Designing a nanobody against a bacterial cytotoxin

The site on this bacterial cytotoxin posed a problem of mixed chemistry. Nonpolar and aromatic side chains lay among charged ones, across strands and neighboring helices. A binder had to cover this surface while making up for the water it stripped from polar groups.

The target sequence: MNFLETPRFKRAYKSLPEEAKERVKTSLRMLAVNPKHPSLHVKKIKGARDIWEARAGLDYRVTFQIVRDYFILRNVGHHDPTLRNP

The starting nanobody: EVQLVESGGGLVQPGGSLRLSCAASGFTISSYYMSWVRQAPGKGLEWIGRIDTDGDTAYNPSLESLVTISRDNSKNTLYLQMNSLRAEDTATYYCARFGFSVDNLDLDGGSYWGQGTTVTVSS

Co-folded model of the target and the binder:
């Protein structure tokens, strides 16, 4: 499973602490292999057309769109700011 | 360094056609999956389609009859042909190179996007 990282995602990811970057990478590896893995808690964001969230540890979220054979990675960060701007 | 530069945008009348170009530098375009994505004013990103390293294409089903992605490897350039344009096709159109490695999100293995070219479909 391939990813297409948006410029917003890349900027947000670069600003993360190194520990958080490692959690995000671990979650993205799991998402690529098994999007239904229970620890990811993948779910569609209410009120956002075709935008999904996954957990990257307790404190962090990744937002993405699912298209055919890849994910478009949209945003990453702490729960509330990320879900306000998915 | 990797650069993607879109061009060919502008004002076009409804029913018209337009071909967008994306000139790539810093990498060989045929070695990567490439995509076109658009964003209408005030809207989210809409995937148009992609071309793989073998030249095989896949499209958003809602656009499939209206668009064609191609590339010219000798010019290191990606193209988007759009036909039968409507007002709802007004958007900024982006060319993007796929990243294939989660481990390289900070490095050359990540995704790159151009600055976009604007298409306005209006009488």
């Amino acid at each position: 499973m391939n990813f297409l990282e948006t410029p917003r995602f890349k900027r947000a990811y670069k600003s993360l602490p190194e520990e958080a970057k490692e959690r995000v990478k671990t979650s993205l590896r799991m998402l690529a292999v098994n999007p239904k893995h229970p620890s990811l808690h993948v779910k569609k964001i209410k009120g956002a057309r075709d935008i999904w969230e996954a957990r990257a540890g307790l404190d962090y979220r990744v937002t993405f769109q699912i298209v055919r054979d890849y994910f478009i990675l949209r945003n990453v960060g702490h729960h509330d700011p990320t879900l306000r701007n998915p | 360094e990797v650069q993607l530069v879109e061009s060919g945008g502008g004002l076009v009348q409804p029913g018209g056609s337009l071909r967008l170009s994306c000139a790539a530098s810093g990498f060989t375009i045929s070695s990567y999956y490439m995509s076109w994505v658009r964003q209408a004013p005030g809207k989210g990103l809409e995937w148009i389609g992609r071309i793989d390293t073998d030249g095989d294409t896949a499209y958003n089903p809602s656009l499939e009859s209206l668009v064609t992605i191609s590339r010219d490897n000798s010019k290191n350039t990606l193209y988007l042909q759009m036909n039968s344009l409507r007002a709802e096709d007004t958007a900024t159109y982006y060319c993007a190179r796929f990243g294939f490695s989660v481990d390289n999100l900070d490095l050359d293995g990540g995704s790159y996007w151009g600055q976009g070219t604007t298409v306005t479909v209006s009488s």

All structures and binding effects described here were computed, and none was measured. Numbering runs sequentially along each chain and follows no antibody scheme. A script made each mutant from the template, meaning the best design up to that point, and every replacement was in the nanobody.

The first mutant carried Leu105→Asp in CDR3, where leucine rested against the target's Glu5 and Tyr13. The predicted effect was negative, and the template was kept. No reliable bound structure emerged, but a carboxylate would probably have given up nonpolar contact with Tyr13 while repelling Glu5.

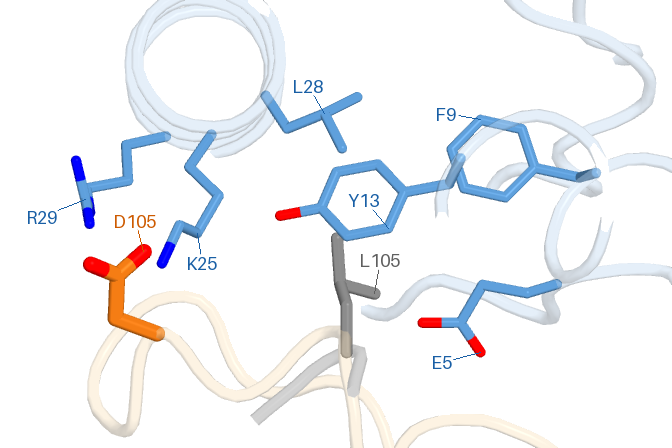
Leu105→Asp is laid onto the earlier pose, with the old side chain gray, the new one orange and target residues, including Glu5 and Tyr13, blue. Each close-up shows one of several predicted models, with close polar atoms joined by dashes; a bond that most other predictions lack is treated as absent in the text.

Val102→Pro altered a CDR3 residue that touched the target's Phe3, Lys25, Leu28 and Arg29. This mutant ranked about level with the template and was not adopted. Proline kept all those partners except Lys25, suggesting that another compact, nonpolar residue could do much the same job.

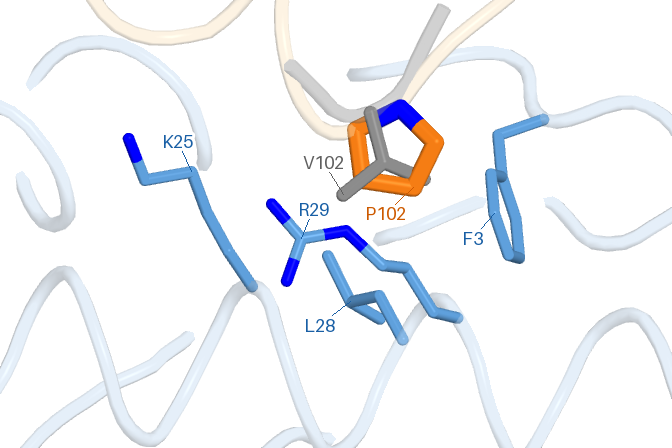
Val102→Pro is shown with target Phe3, Lys25, Leu28 and Arg29.

Phe98→Gly and Gly110→Ala came together in CDR3. The phenylalanine lay against target Asn2, Leu4 and Tyr70, while the glycine only grazed target Glu5 and Lys10. The pair was predicted to weaken binding and was dropped. The complex could not be modelled with confidence. Losing the aromatic ring was a plausible cause, although the two effects could not be separated.

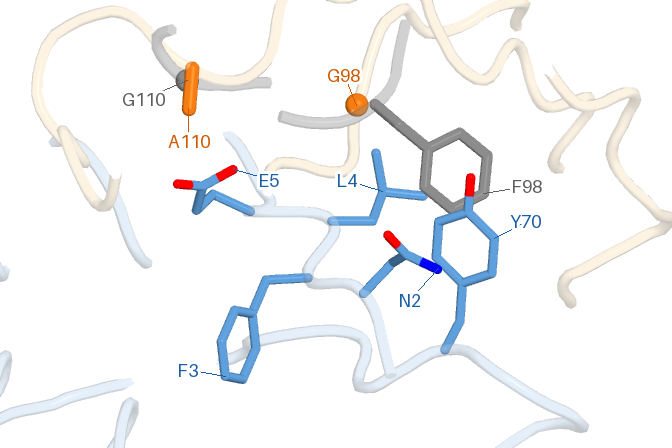
Phe98→Gly and Gly110→Ala appear with target Asn2, Leu4, Glu5 and Tyr70.

The next mutant combined Tyr33→Val in CDR1 with Arg50→Leu in CDR2. The tyrosine scarcely reached target Asn2, while the arginine formed a salt bridge with target Asp69 and leaned on target Tyr70. The result was a predicted gain, and this mutant became the template. Both new side chains met Tyr70. The nanobody's Trp47 and Phe98 also gained contact with target Ile72 and Phe3 respectively, and its Asp52 formed a salt bridge with target Arg68. Nonpolar packing around Tyr70 may have outweighed the lost bridge to Asp69, though this comparison could credit neither replacement alone.

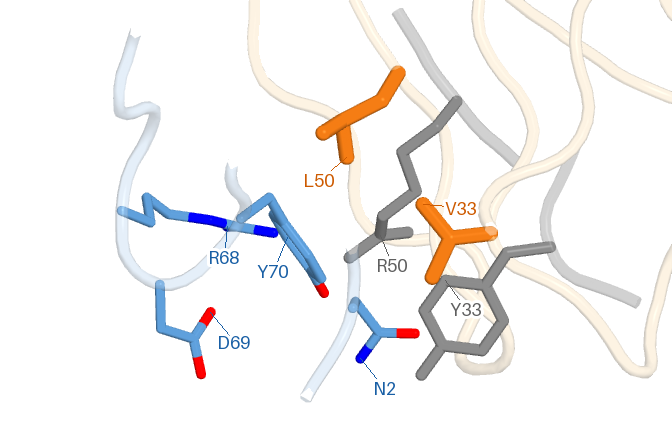
Tyr33→Val and Arg50→Leu are drawn with target Asn2, Arg68, Asp69 and Tyr70.

Gly99→Ala added a methyl group to a CDR3 residue whose backbone was hydrogen-bonded to that of target Phe3. Predicted binding was essentially unchanged, so glycine stayed. Alanine preserved the bond and also touched Phe3, so there seemed to be room for a methyl group but little reward for it.

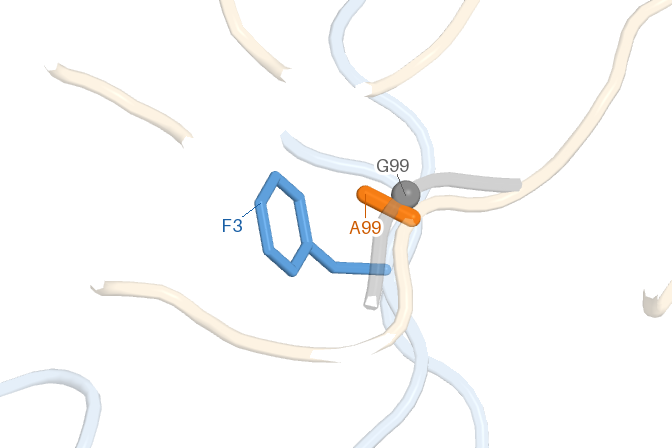
Gly99→Ala is shown beside target Phe3.

In CDR2, Ala58→Ile replaced a side chain that only brushed the target's Val67 and Arg68. It was predicted to strengthen binding and entered the template. Isoleucine settled against both residues and target Tyr70, probably filling space that alanine had left open.

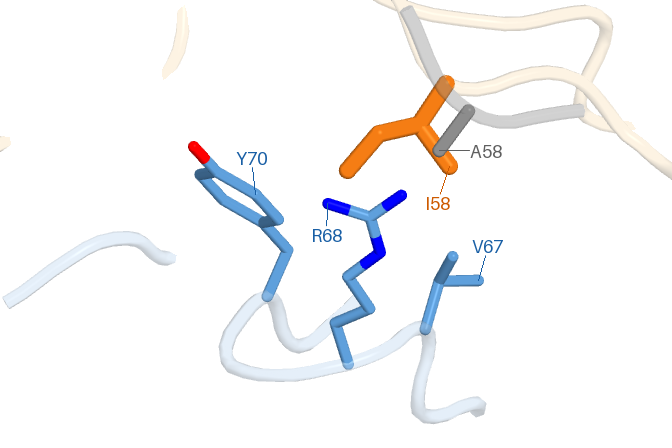
Ala58→Ile appears with target Val67, Arg68 and Tyr70.

Arg97→Asn changed a residue near the start of CDR3 that made only marginal contact with target Leu4. The mutant ranked far lower and was discarded. It had no dependable pose, and the old contact did not explain so large a loss. Arginine may have supported the shape of the loop.

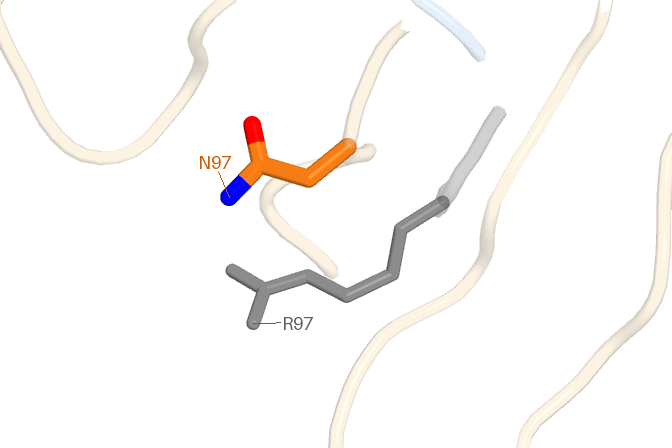
Arg97→Asn is shown with no target residue close enough to draw.

Phe98→Met exchanged the CDR3 ring that now touched target Asn2, Phe3, Leu4 and Tyr70. A predicted loss followed, and phenylalanine was retained. Methionine missed Leu4, and the nanobody's Val102 and Trp113 also lost some packing. Together with the earlier glycine mutant, this suggested that a broad, rigid ring suited the space.

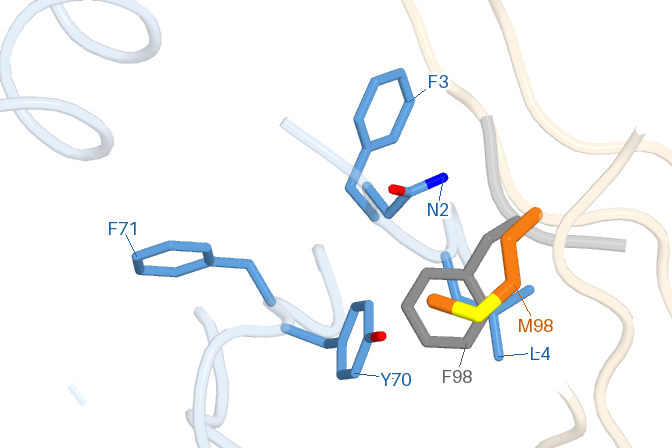
Phe98→Met is drawn among target Asn2, Phe3, Leu4 and Tyr70.

Val33→Ile in CDR1 was paired with Gly99→Pro in CDR3. The valine sat against target Tyr70, and the glycine made its backbone bond to target Phe3. The predicted effect was strongly negative, and neither was kept. No trustworthy complex was obtained. Proline lacks an amide hydrogen and restricts the backbone, so it may have disrupted the bond, but the larger isoleucine could also have contributed.

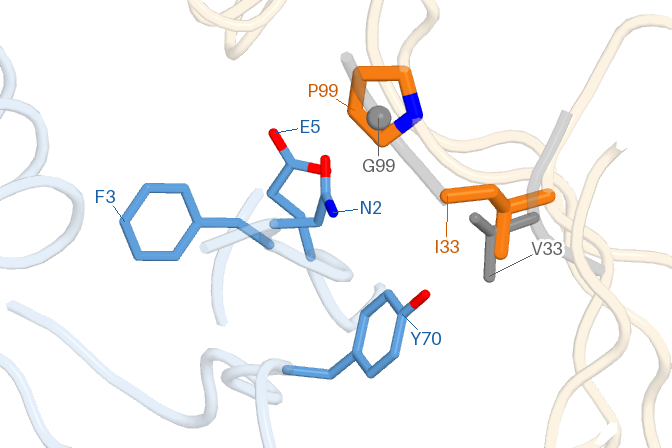
Val33→Ile and Gly99→Pro appear with target Asn2, Phe3, Glu5 and Tyr70.

Asp52→Trp changed a CDR2 residue that, in the current template, only skimmed target Tyr70. It was predicted to diminish binding greatly and was set aside. The mutant could not be placed reliably on the target, perhaps because the indole was too bulky for this position.

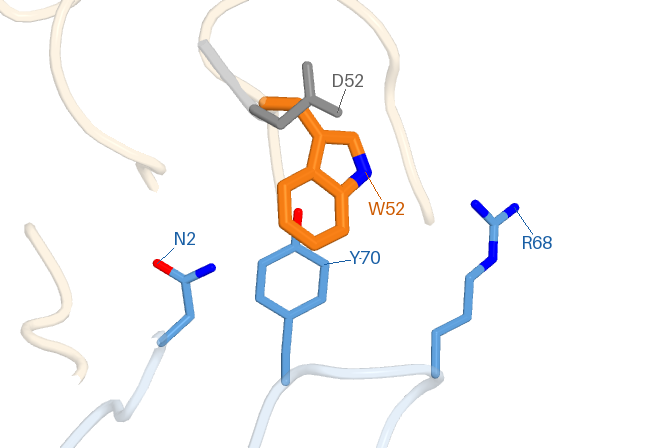
Asp52→Trp is laid onto the earlier pose near target Asn2, Arg68 and Tyr70.

Asp52→Asn replaced the same aspartate, with its faint contact to target Tyr70. This mutant ranked higher and became the template. Asparagine formed a hydrogen bond with Tyr70. A neutral amide of nearly the same size, able to donate as well as accept hydrogen bonds, apparently suited the spot better than a charge or a large ring.

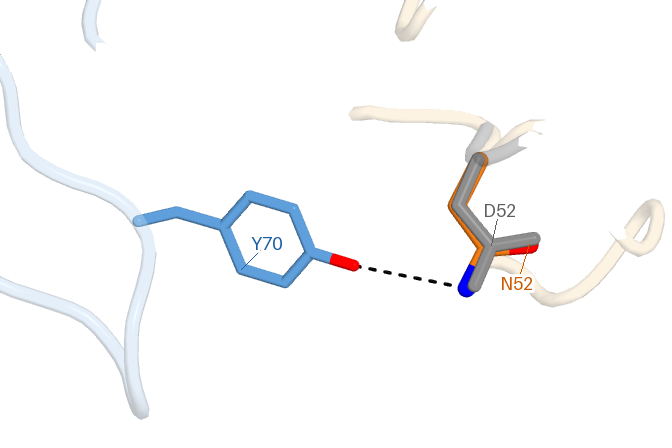
Asp52→Asn is shown beside target Tyr70.

At the base of CDR3, Ala96→Tyr replaced a methyl group that lay against target Leu4. The predicted loss was large, and alanine stayed. The binding geometry was uncertain, but the aromatic ring probably needed more room than the position offered.

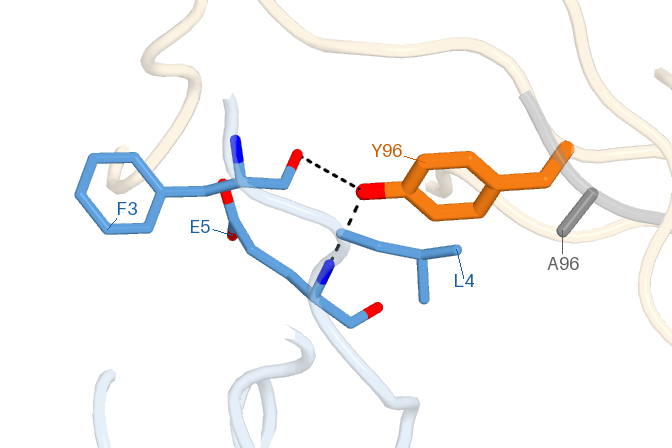
Ala96→Tyr appears with target Phe3, Leu4 and Glu5.

Ser101→Met and Val102→Glu changed adjacent CDR3 residues. The serine lightly touched target Met1 and Phe3, while the valine nestled among target Met1, Phe3, Lys25, Leu28 and Arg29. The mutant ranked lower and was not carried forward. Methionine packed against Met1 and Phe3 and made a backbone hydrogen bond with Met1, but glutamate found no stable partner, and the nanobody's Asp103 lost its salt bridge to Arg29. Putting a charge in valine's nonpolar seat likely cost more than methionine added, although neither replacement was tested alone.

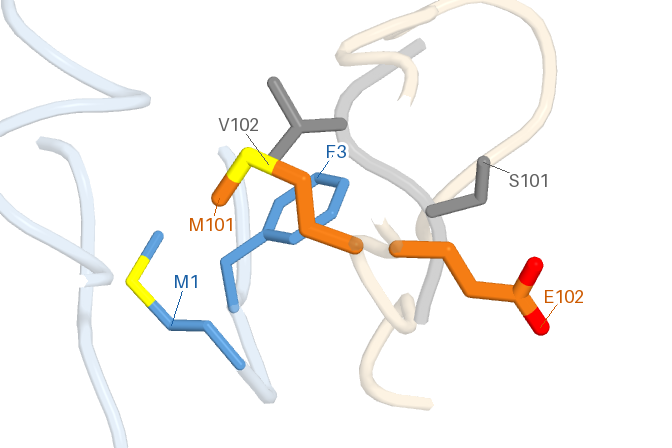
Ser101→Met and Val102→Glu are shown near target Met1 and Phe3, with the old binder laid onto the new pose.

Ala96→Ile returned to the CDR3 alanine resting on target Leu4. It was predicted to weaken binding sharply, leaving the template as it was. No convincing pose was found. Since an aliphatic side chain had fared as poorly as tyrosine, size seemed to be the limit here.

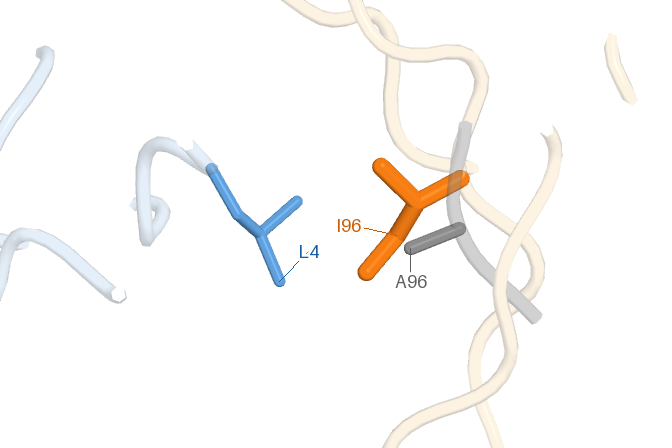
Ala96→Ile is drawn beside target Leu4.

Leu50→Arg restored the original CDR2 residue where leucine lay against target Tyr70. This mutant ranked far lower, so leucine remained. Its complex was too uncertain to interpret, but the single reversal showed that leucine was favored in this template. A long, charged side chain may have fitted poorly among the residues now gathered around Tyr70.

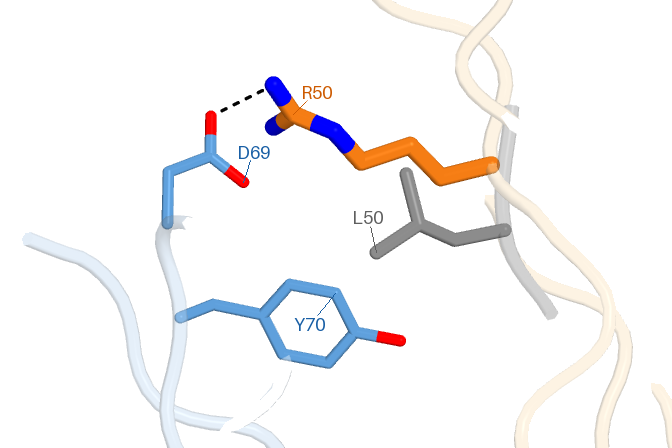
Leu50→Arg appears with target Asp69 and Tyr70.

Gly110→Ile gave a side chain to a CDR3 residue that hardly reached target Phe3 and Glu5. The predicted effect was strongly negative, and glycine was kept. Isoleucine packed against both residues and made a backbone hydrogen bond to Glu5. Elsewhere, however, the nanobody's Val102 and Leu105 lost contact with target Met1 and Phe3 respectively, and its Asp106 came near the like charge of target Glu22. The added bulk seemed to have shifted the loop, buying local contacts at the expense of the wider fit.

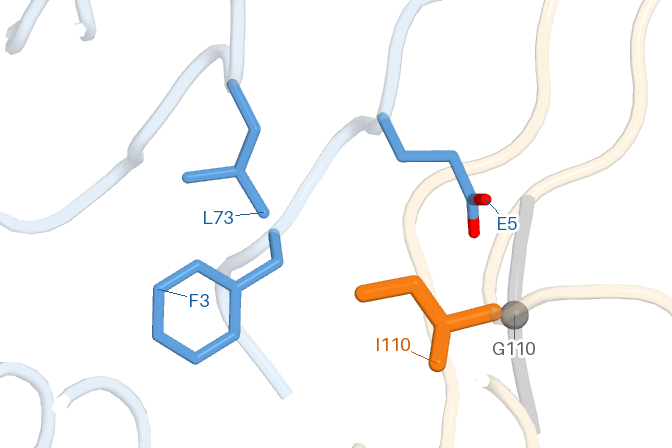
Gly110→Ile is shown with target Phe3, Glu5 and Leu73.

Gly99→Val replaced the CDR3 glycine bonded to the backbone of target Phe3. A large predicted loss ruled it out. Valine kept the bond and touched Phe3, as alanine had, while the nanobody's Leu105 lost its contact with Phe3. These modest changes did not fully explain the size of the loss. Branching near the backbone may have strained a loop that tolerated a methyl group.

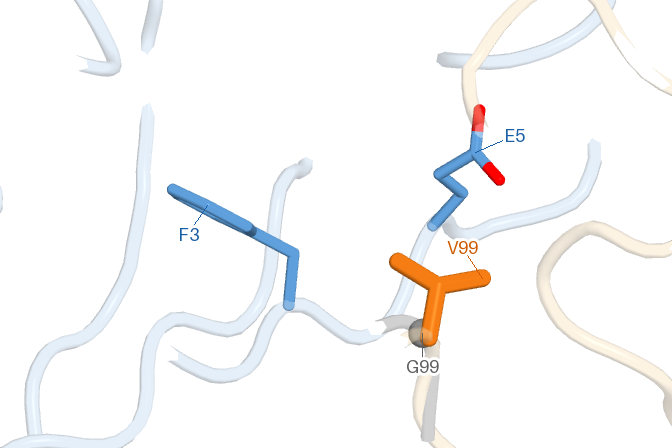
Gly99→Val appears beside target Phe3 and Glu5.

The best design overall carried Tyr33→Val, Arg50→Leu, Asp52→Asn and Ala58→Ile. It ranked far higher than the starting nanobody, and its interface was predicted with confidence.

The final sequence: EVQLVESGGGLVQPGGSLRLSCAASGFTISSYVMSWVRQAPGKGLEWIGLINTDGDTIYNPSLESLVTISRDNSKNTLYLQMNSLRAEDTATYYCARFGFSVDNLDLDGGSYWGQGTTVTVSS

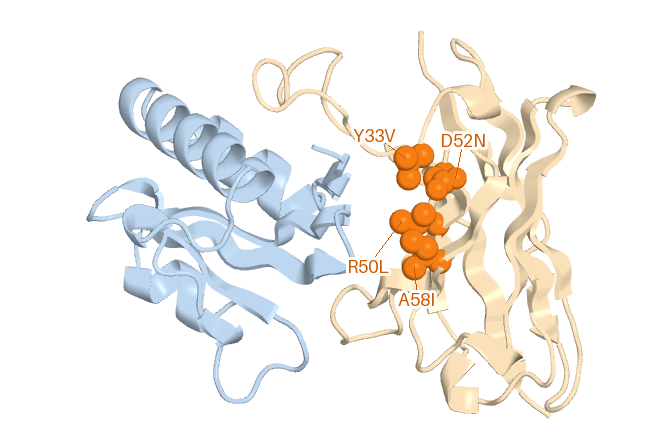
The whole final complex is shown with the target pale blue, the binder pale orange and the side chains that differ from the start as orange spheres.

The predictions favored a binder that held two parts of this site. Around target Tyr70, they preferred aliphatic side chains at nanobody positions 50 and 58 and a small, neutral hydrogen-bonding partner at 52. The nanobody's Val33 joined this cluster, though its own contribution was never isolated.

Along the target's first strand and nearby helices, they favored the original CDR3, with an aromatic ring at 98, a compact nonpolar residue at 102 and leucine at 105. The nanobody's Gly99, Ser111 and framework Trp113 supplied hydrogen bonds to the strand's backbone, and its Asp103 paired with target Arg29. The predictions also favored keeping nanobody positions 96, 99 and 110 small and retaining Arg97 despite its scant contact. They argued against bulk at 52, against charge at 50, 102 or 105, and against new contacts that disturbed the rest of the loop.